Target, a PepSY-like domain-containing protein from Alphaproteobacteria: MTRALSIFAVATGVISLAACERTGPQAPTASAPAAAAAPATTITPTAGPDLPGAVRAVVLTARPGMIISEAELKEREGRRYYDVEGRMADGSDIELDLLETPSGWKVVEVQRDLPWNKVPGRVREAVEGARAGFTPVRVIESTQADDGSVIYELFAEGQPATPALEVRVRDGQAEVLKEVWPH

Starting nanobody, numbered sequentially: EVQLLESGGGLVQPGGSLRLSCAASGFKVSTSVTSWVRQAPGKGPEWVSGISSYLGKPYYADSVKGRFTISRDNSKNTLYLQMNSLRAEDTAVYYCAKHRFLSFSLESIAYRGQGTLVTVSS

All structures and binding outcomes here were computed, not measured.

## Candidate 1: CDR2

Carrying S to Y at position 53 and Y to K at position 54, the binder was predicted to attach far less firmly. Both original residues had made backbone hydrogen bonds to target D93. The candidate could not be placed reliably, and neither mutation could be blamed alone. The starting nanobody remained the parent sequence.

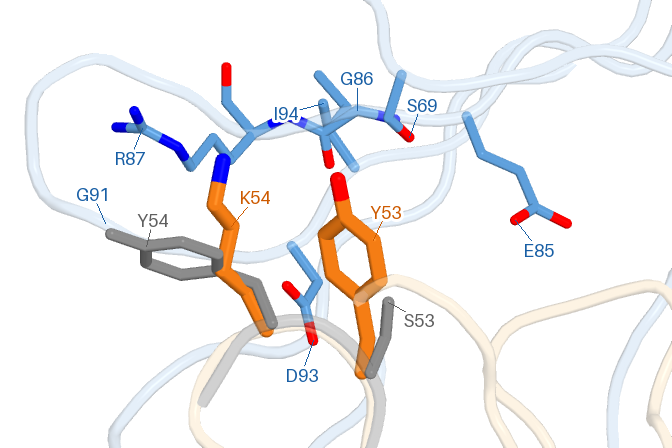
Mutations S to Y at position 53 and Y to K at position 54, overlaid on the parent's pose near target R87 and D93 (old side chains gray, new orange, target blue). The close-ups each come from a single predicted structure, whose polar contacts are dashed; the discussion ignores those that don't recur across predictions.

## Candidate 2: CDR3

The thing to know about L to D at position 102 was that it greatly weakened the predicted interaction. L102 had rested against target D93, Q111 and R112. No dependable complex emerged, plausibly because aspartate removed that packing and brought negative charge near D93.

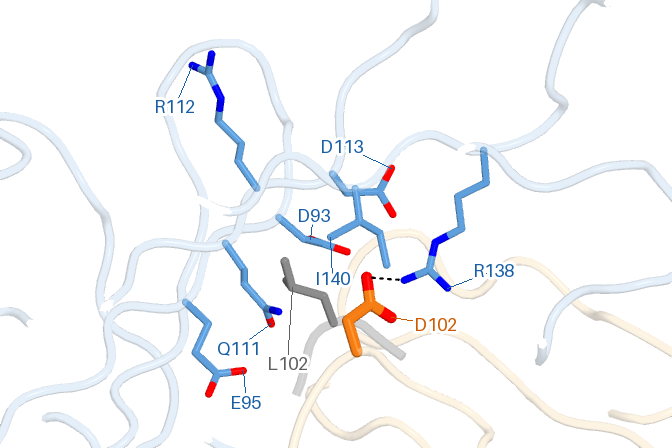
L to D at position 102, with target D93, Q111 and R112.

## Candidate 3: CDR3

Predicted binding verdict, S to K at position 103 and E to R at position 107: sharply worsened. S103 had grazed target R138, and E107 had leaned on target F8. Added positive charge may have been unwelcome, but the modelled arrangement was too uncertain to tell.

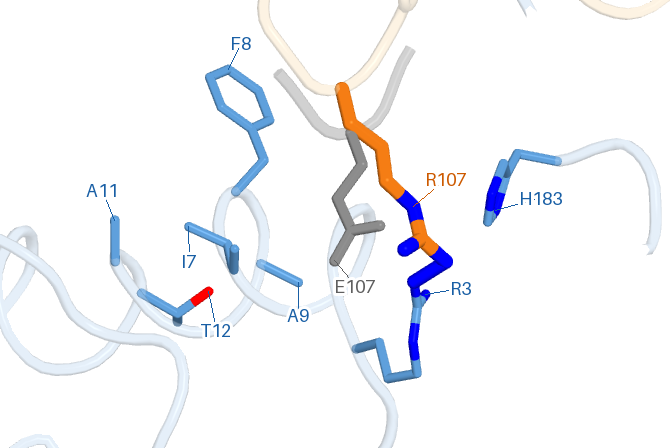
E to R at position 107, with target R3 and F8.

## Candidate 4: CDR3

With S to H at position 103, the binder was expected to attach more firmly. Where serine had only brushed target R138, histidine, in a shifted pose, packed against target I140 and E153 and hydrogen-bonded to E153. Its polar ring apparently bridged a gap serine could not. This became the parent sequence.

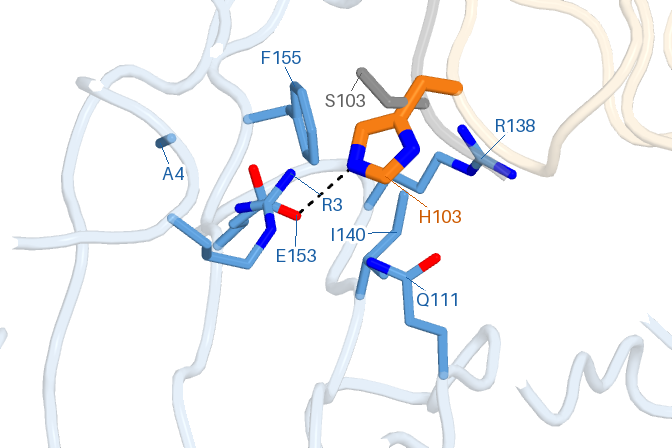
S to H at position 103, with target R138, I140 and E153.

## Candidate 5: CDR3

Together, L to S at position 102 and F to W at position 104 greatly weakened the modelled interaction. L102 had packed around target Q111, and F104 against target R138, P160 and A161. Without a credible pose, lost leucine packing and excess tryptophan bulk both remained possible causes.

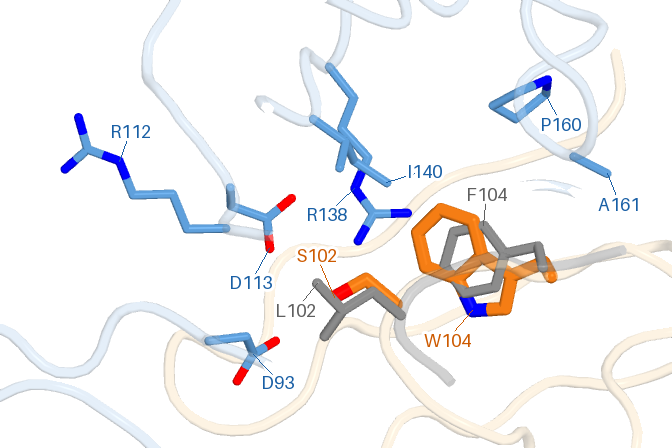
L to S at position 102 and F to W at position 104, with target D93, R138 and P160.

## Candidate 6: CDR2 and CDR3

Computed binding verdict, S to R at position 52 and L to I at position 102: much worse. S52 had lightly touched target D93 and D113. Arginine may have crowded that spot, or isoleucine's branching may have disturbed the leucine site; no reliable structure settled it.

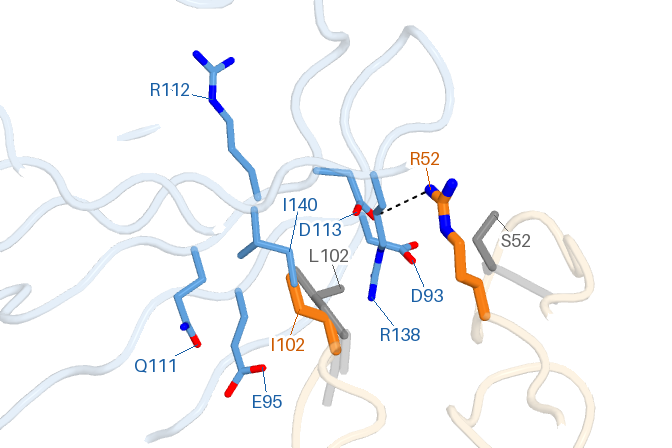
S to R at position 52 and L to I at position 102, with target D93, Q111 and D113.

## Candidate 7: CDR3

Carrying F to Y at position 101 and F to V at position 104, the binder was predicted to hold far less firmly. F101 had lain against target K74 and E95. Valine may have been too short to replace F104 against target P160, but the candidate's placement was uncertain.

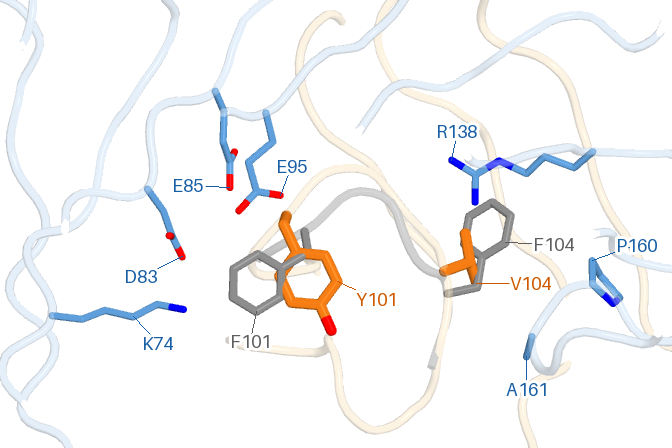
F to Y at position 101 and F to V at position 104, overlaid on the parent's pose near target E95 and P160.

## Candidate 8: CDR3

The main point about R to D at position 100 was that it weakened the predicted interaction. Arginine had formed a salt bridge with target E72. Aspartate paired with target K74 instead but sat near acidic E72 and D83, suggesting repulsion. The shifted binder gained some contacts elsewhere, while losses included its K98 salt bridge to target E70.

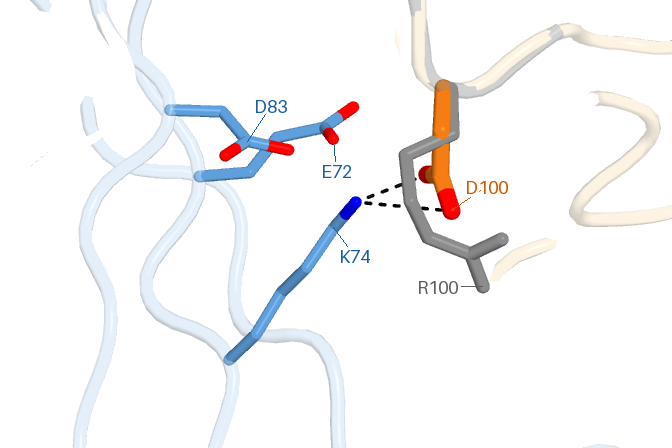
R to D at position 100, with the parent overlaid on the new pose near target E72, K74 and D83.

## Candidate 9: CDR2

Predicted binding verdict, L to G at position 55: about steady. Leucine had packed against target G91, whereas glycine only skimmed target D93, so this side chain seemed dispensable. The mutation was not carried forward.

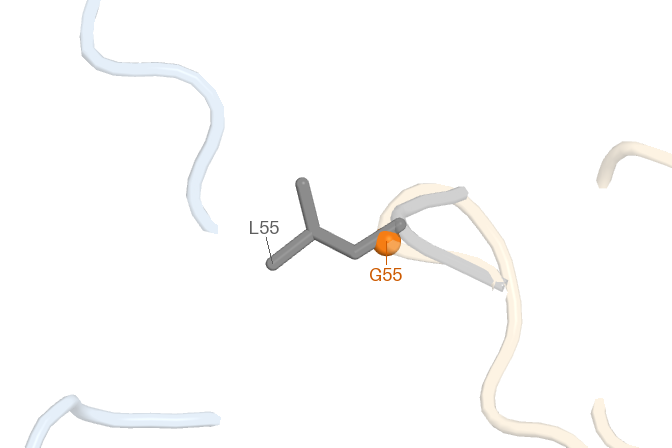
L to G at position 55, with the parent overlaid on the new pose and no target residue close enough to draw.

## Candidate 10: CDR1 and CDR2

With T to E at position 31 and S to T at position 52, the binder was expected to attach more firmly. T31 had lacked a consistent contact; E31 reached target S69. T52, like serine, touched the target only lightly. The pose shifted, and binder Y54 gained a hydrogen bond to target S69 and packing against G86. Either mutation could have helped, and both entered the parent sequence.

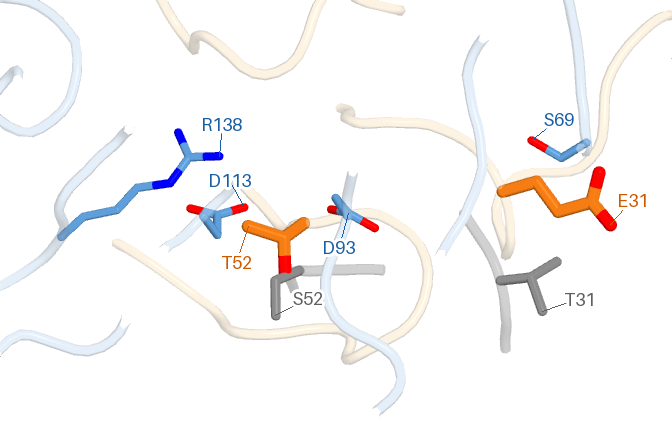
T to E at position 31 and S to T at position 52, with target S69 and D93.

## Candidate 11: CDR1 and CDR3

Together, S to Y at position 32 and F to L at position 101 weakened the modelled interaction. Y32 packed against target E70 and E72, where serine had grazed E70. L101 kept target E95 and exchanged R3 for Q111. Binder Y54 lost its hydrogen bond to target S69, and binder K98 switched from target E70 to E72, so the rearrangement perhaps cost more than the new packing supplied.

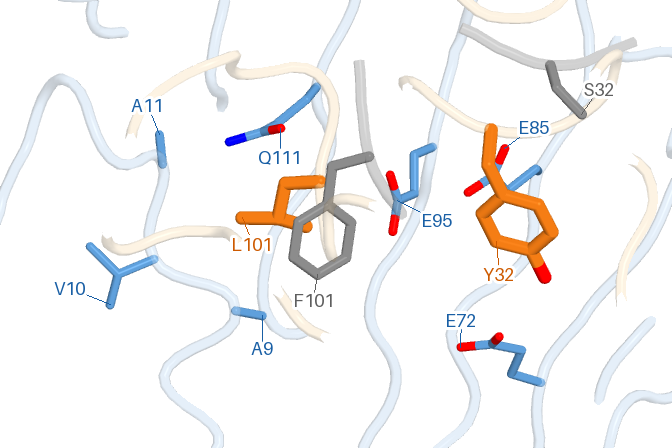
S to Y at position 32 and F to L at position 101, with target E72, E95 and Q111.

## Candidate 12: CDR2

Computed binding verdict, T to D at position 52: sharply worsened. Threonine had brushed target D93 and R138. No trustworthy pose remained, possibly because a charged group fitted poorly so close to D93.

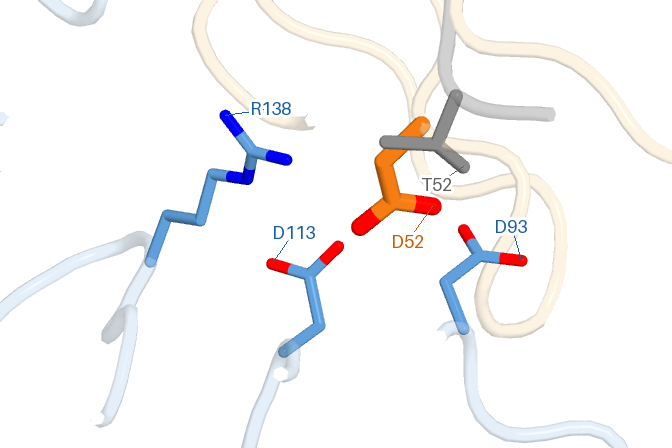
T to D at position 52, with target D93, D113 and R138.

## Candidate 13: CDR3

Carrying I to V at position 109, the binder was predicted to attach about as firmly. Isoleucine had made no persistent contact and valine scarcely reached target F8, suggesting a peripheral position. The parent sequence kept isoleucine.

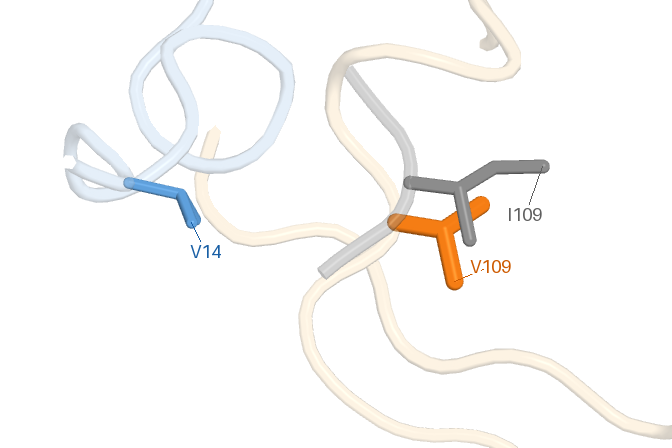
I to V at position 109, with target V14.

## Candidate 14: CDR2 and CDR3

The thing to know about T to K at position 52 with H to K at position 103 was that the pair greatly weakened the predicted interaction, leaving no convincing complex. Lysine might have overfilled threonine's place beside target D93, or failed to reproduce histidine's fit against target I140 and E153.

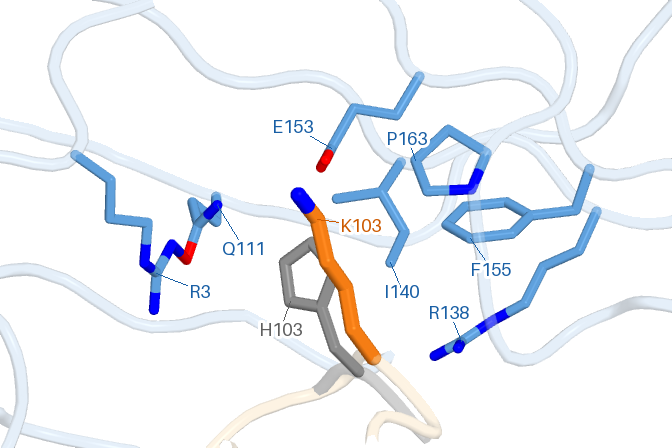
H to K at position 103, overlaid on the parent's pose near target I140 and E153.

## Candidate 15: CDR2

Predicted binding verdict, S to A at position 53 and Y to S at position 54: improved. Both positions kept their backbone hydrogen bonds to target D93, while the side-chain bond to it passed from position 53 to 54. S54 retained target R87 but gave up tyrosine's contacts with S69 and G86. Small residues perhaps seated the loop better, and the pair joined the parent sequence.

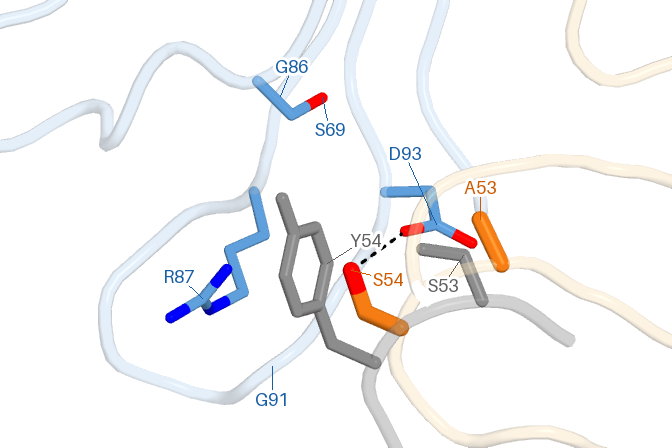
S to A at position 53 and Y to S at position 54, with target S69, R87 and D93.

## Candidate 16: CDR3

With F to V at position 104 and L to F at position 106, the binder was expected to attach far less firmly. V104 kept target A161 but lost P160. Position 106, previously without a stable contact, met target F8. Reduced packing at 104 was a plausible cause, though F106 could also have contributed.

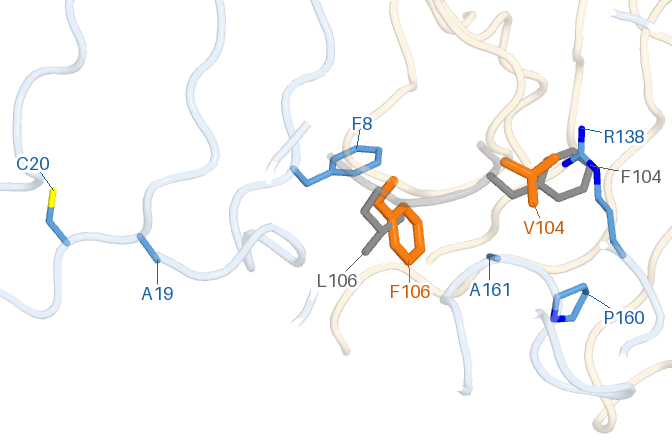
F to V at position 104 and L to F at position 106, with target F8, P160 and A161.

## Candidate 17: CDR3

On its own, F to L at position 104 left the predicted interaction roughly unchanged. Leucine also kept target A161 and lost P160, so that loss alone could not explain candidate 16. The parent sequence retained phenylalanine.

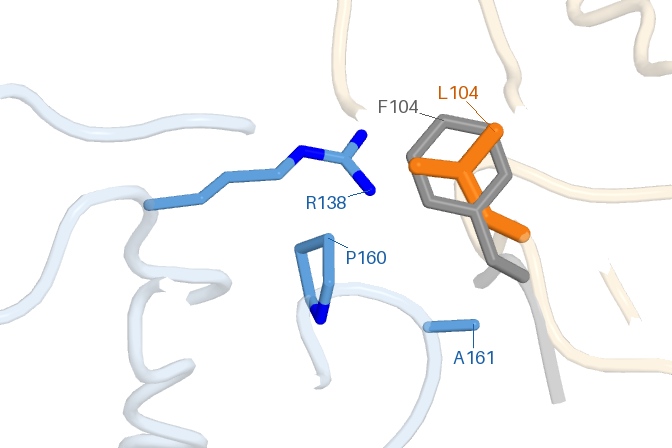
F to L at position 104, with target R138, P160 and A161.

## Candidate 18: CDR3

Computed binding verdict, F to G at position 101: improved. Ring packing against target E95 gave way to a backbone hydrogen bond to target E85. Binder R100 regained its salt bridge with target E72, and binder L102 traded target I140 for I94. Glycine's flexibility probably let the loop settle, and the mutation was kept.

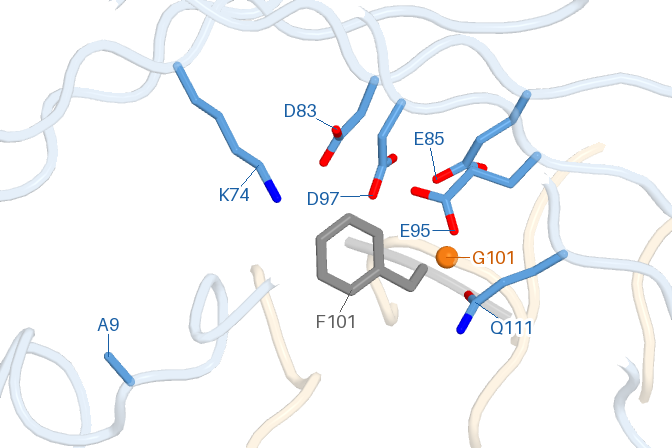
F to G at position 101, with target E85 and E95.

## Final design

Candidate 18 was the best overall, with a confidently modelled interface and far better predicted binding than the start. It carried E31, T52, A53, S54, G101 and H103.

Final sequence: EVQLLESGGGLVQPGGSLRLSCAASGFKVSESVTSWVRQAPGKGPEWVSGITASLGKPYYADSVKGRFTISRDNSKNTLYLQMNSLRAEDTAVYYCAKHRGLHFSLESIAYRGQGTLVTVSS

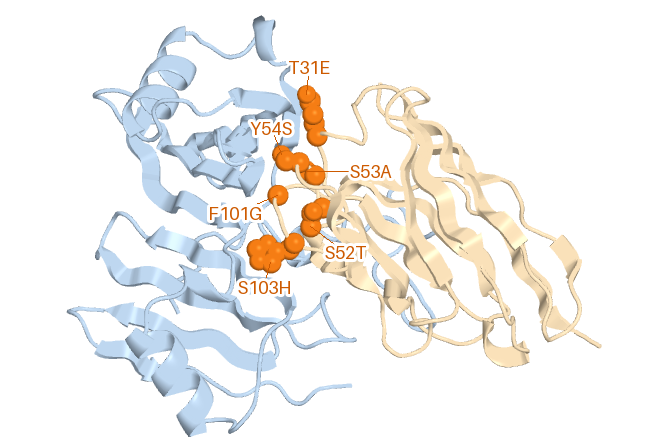
The final complex, with the target pale blue, the binder pale orange and side chains differing from the start as orange spheres.

The predictions favored a CDR3 with arginine at 100 facing target E72, glycine at 101, leucine at 102 beside target D93 and Q111, and histidine at 103 against target I140 and E153. Position 104 accepted a sizeable hydrophobic residue, phenylalanine or leucine. In CDR2, they favored small, uncharged residues at 52 to 54 around target D93. Binder W47, Y59, D62 and K65 contacted the target's E157 to A161 loop, and binder K98 paired with target E70, but none was varied.

The clearest thing to avoid was aspartate at 52, 100 or 102. Long, positively charged residues at 52 or 103 and valine at 104 also accompanied much weaker predicted binding, though each was only tried alongside another mutation.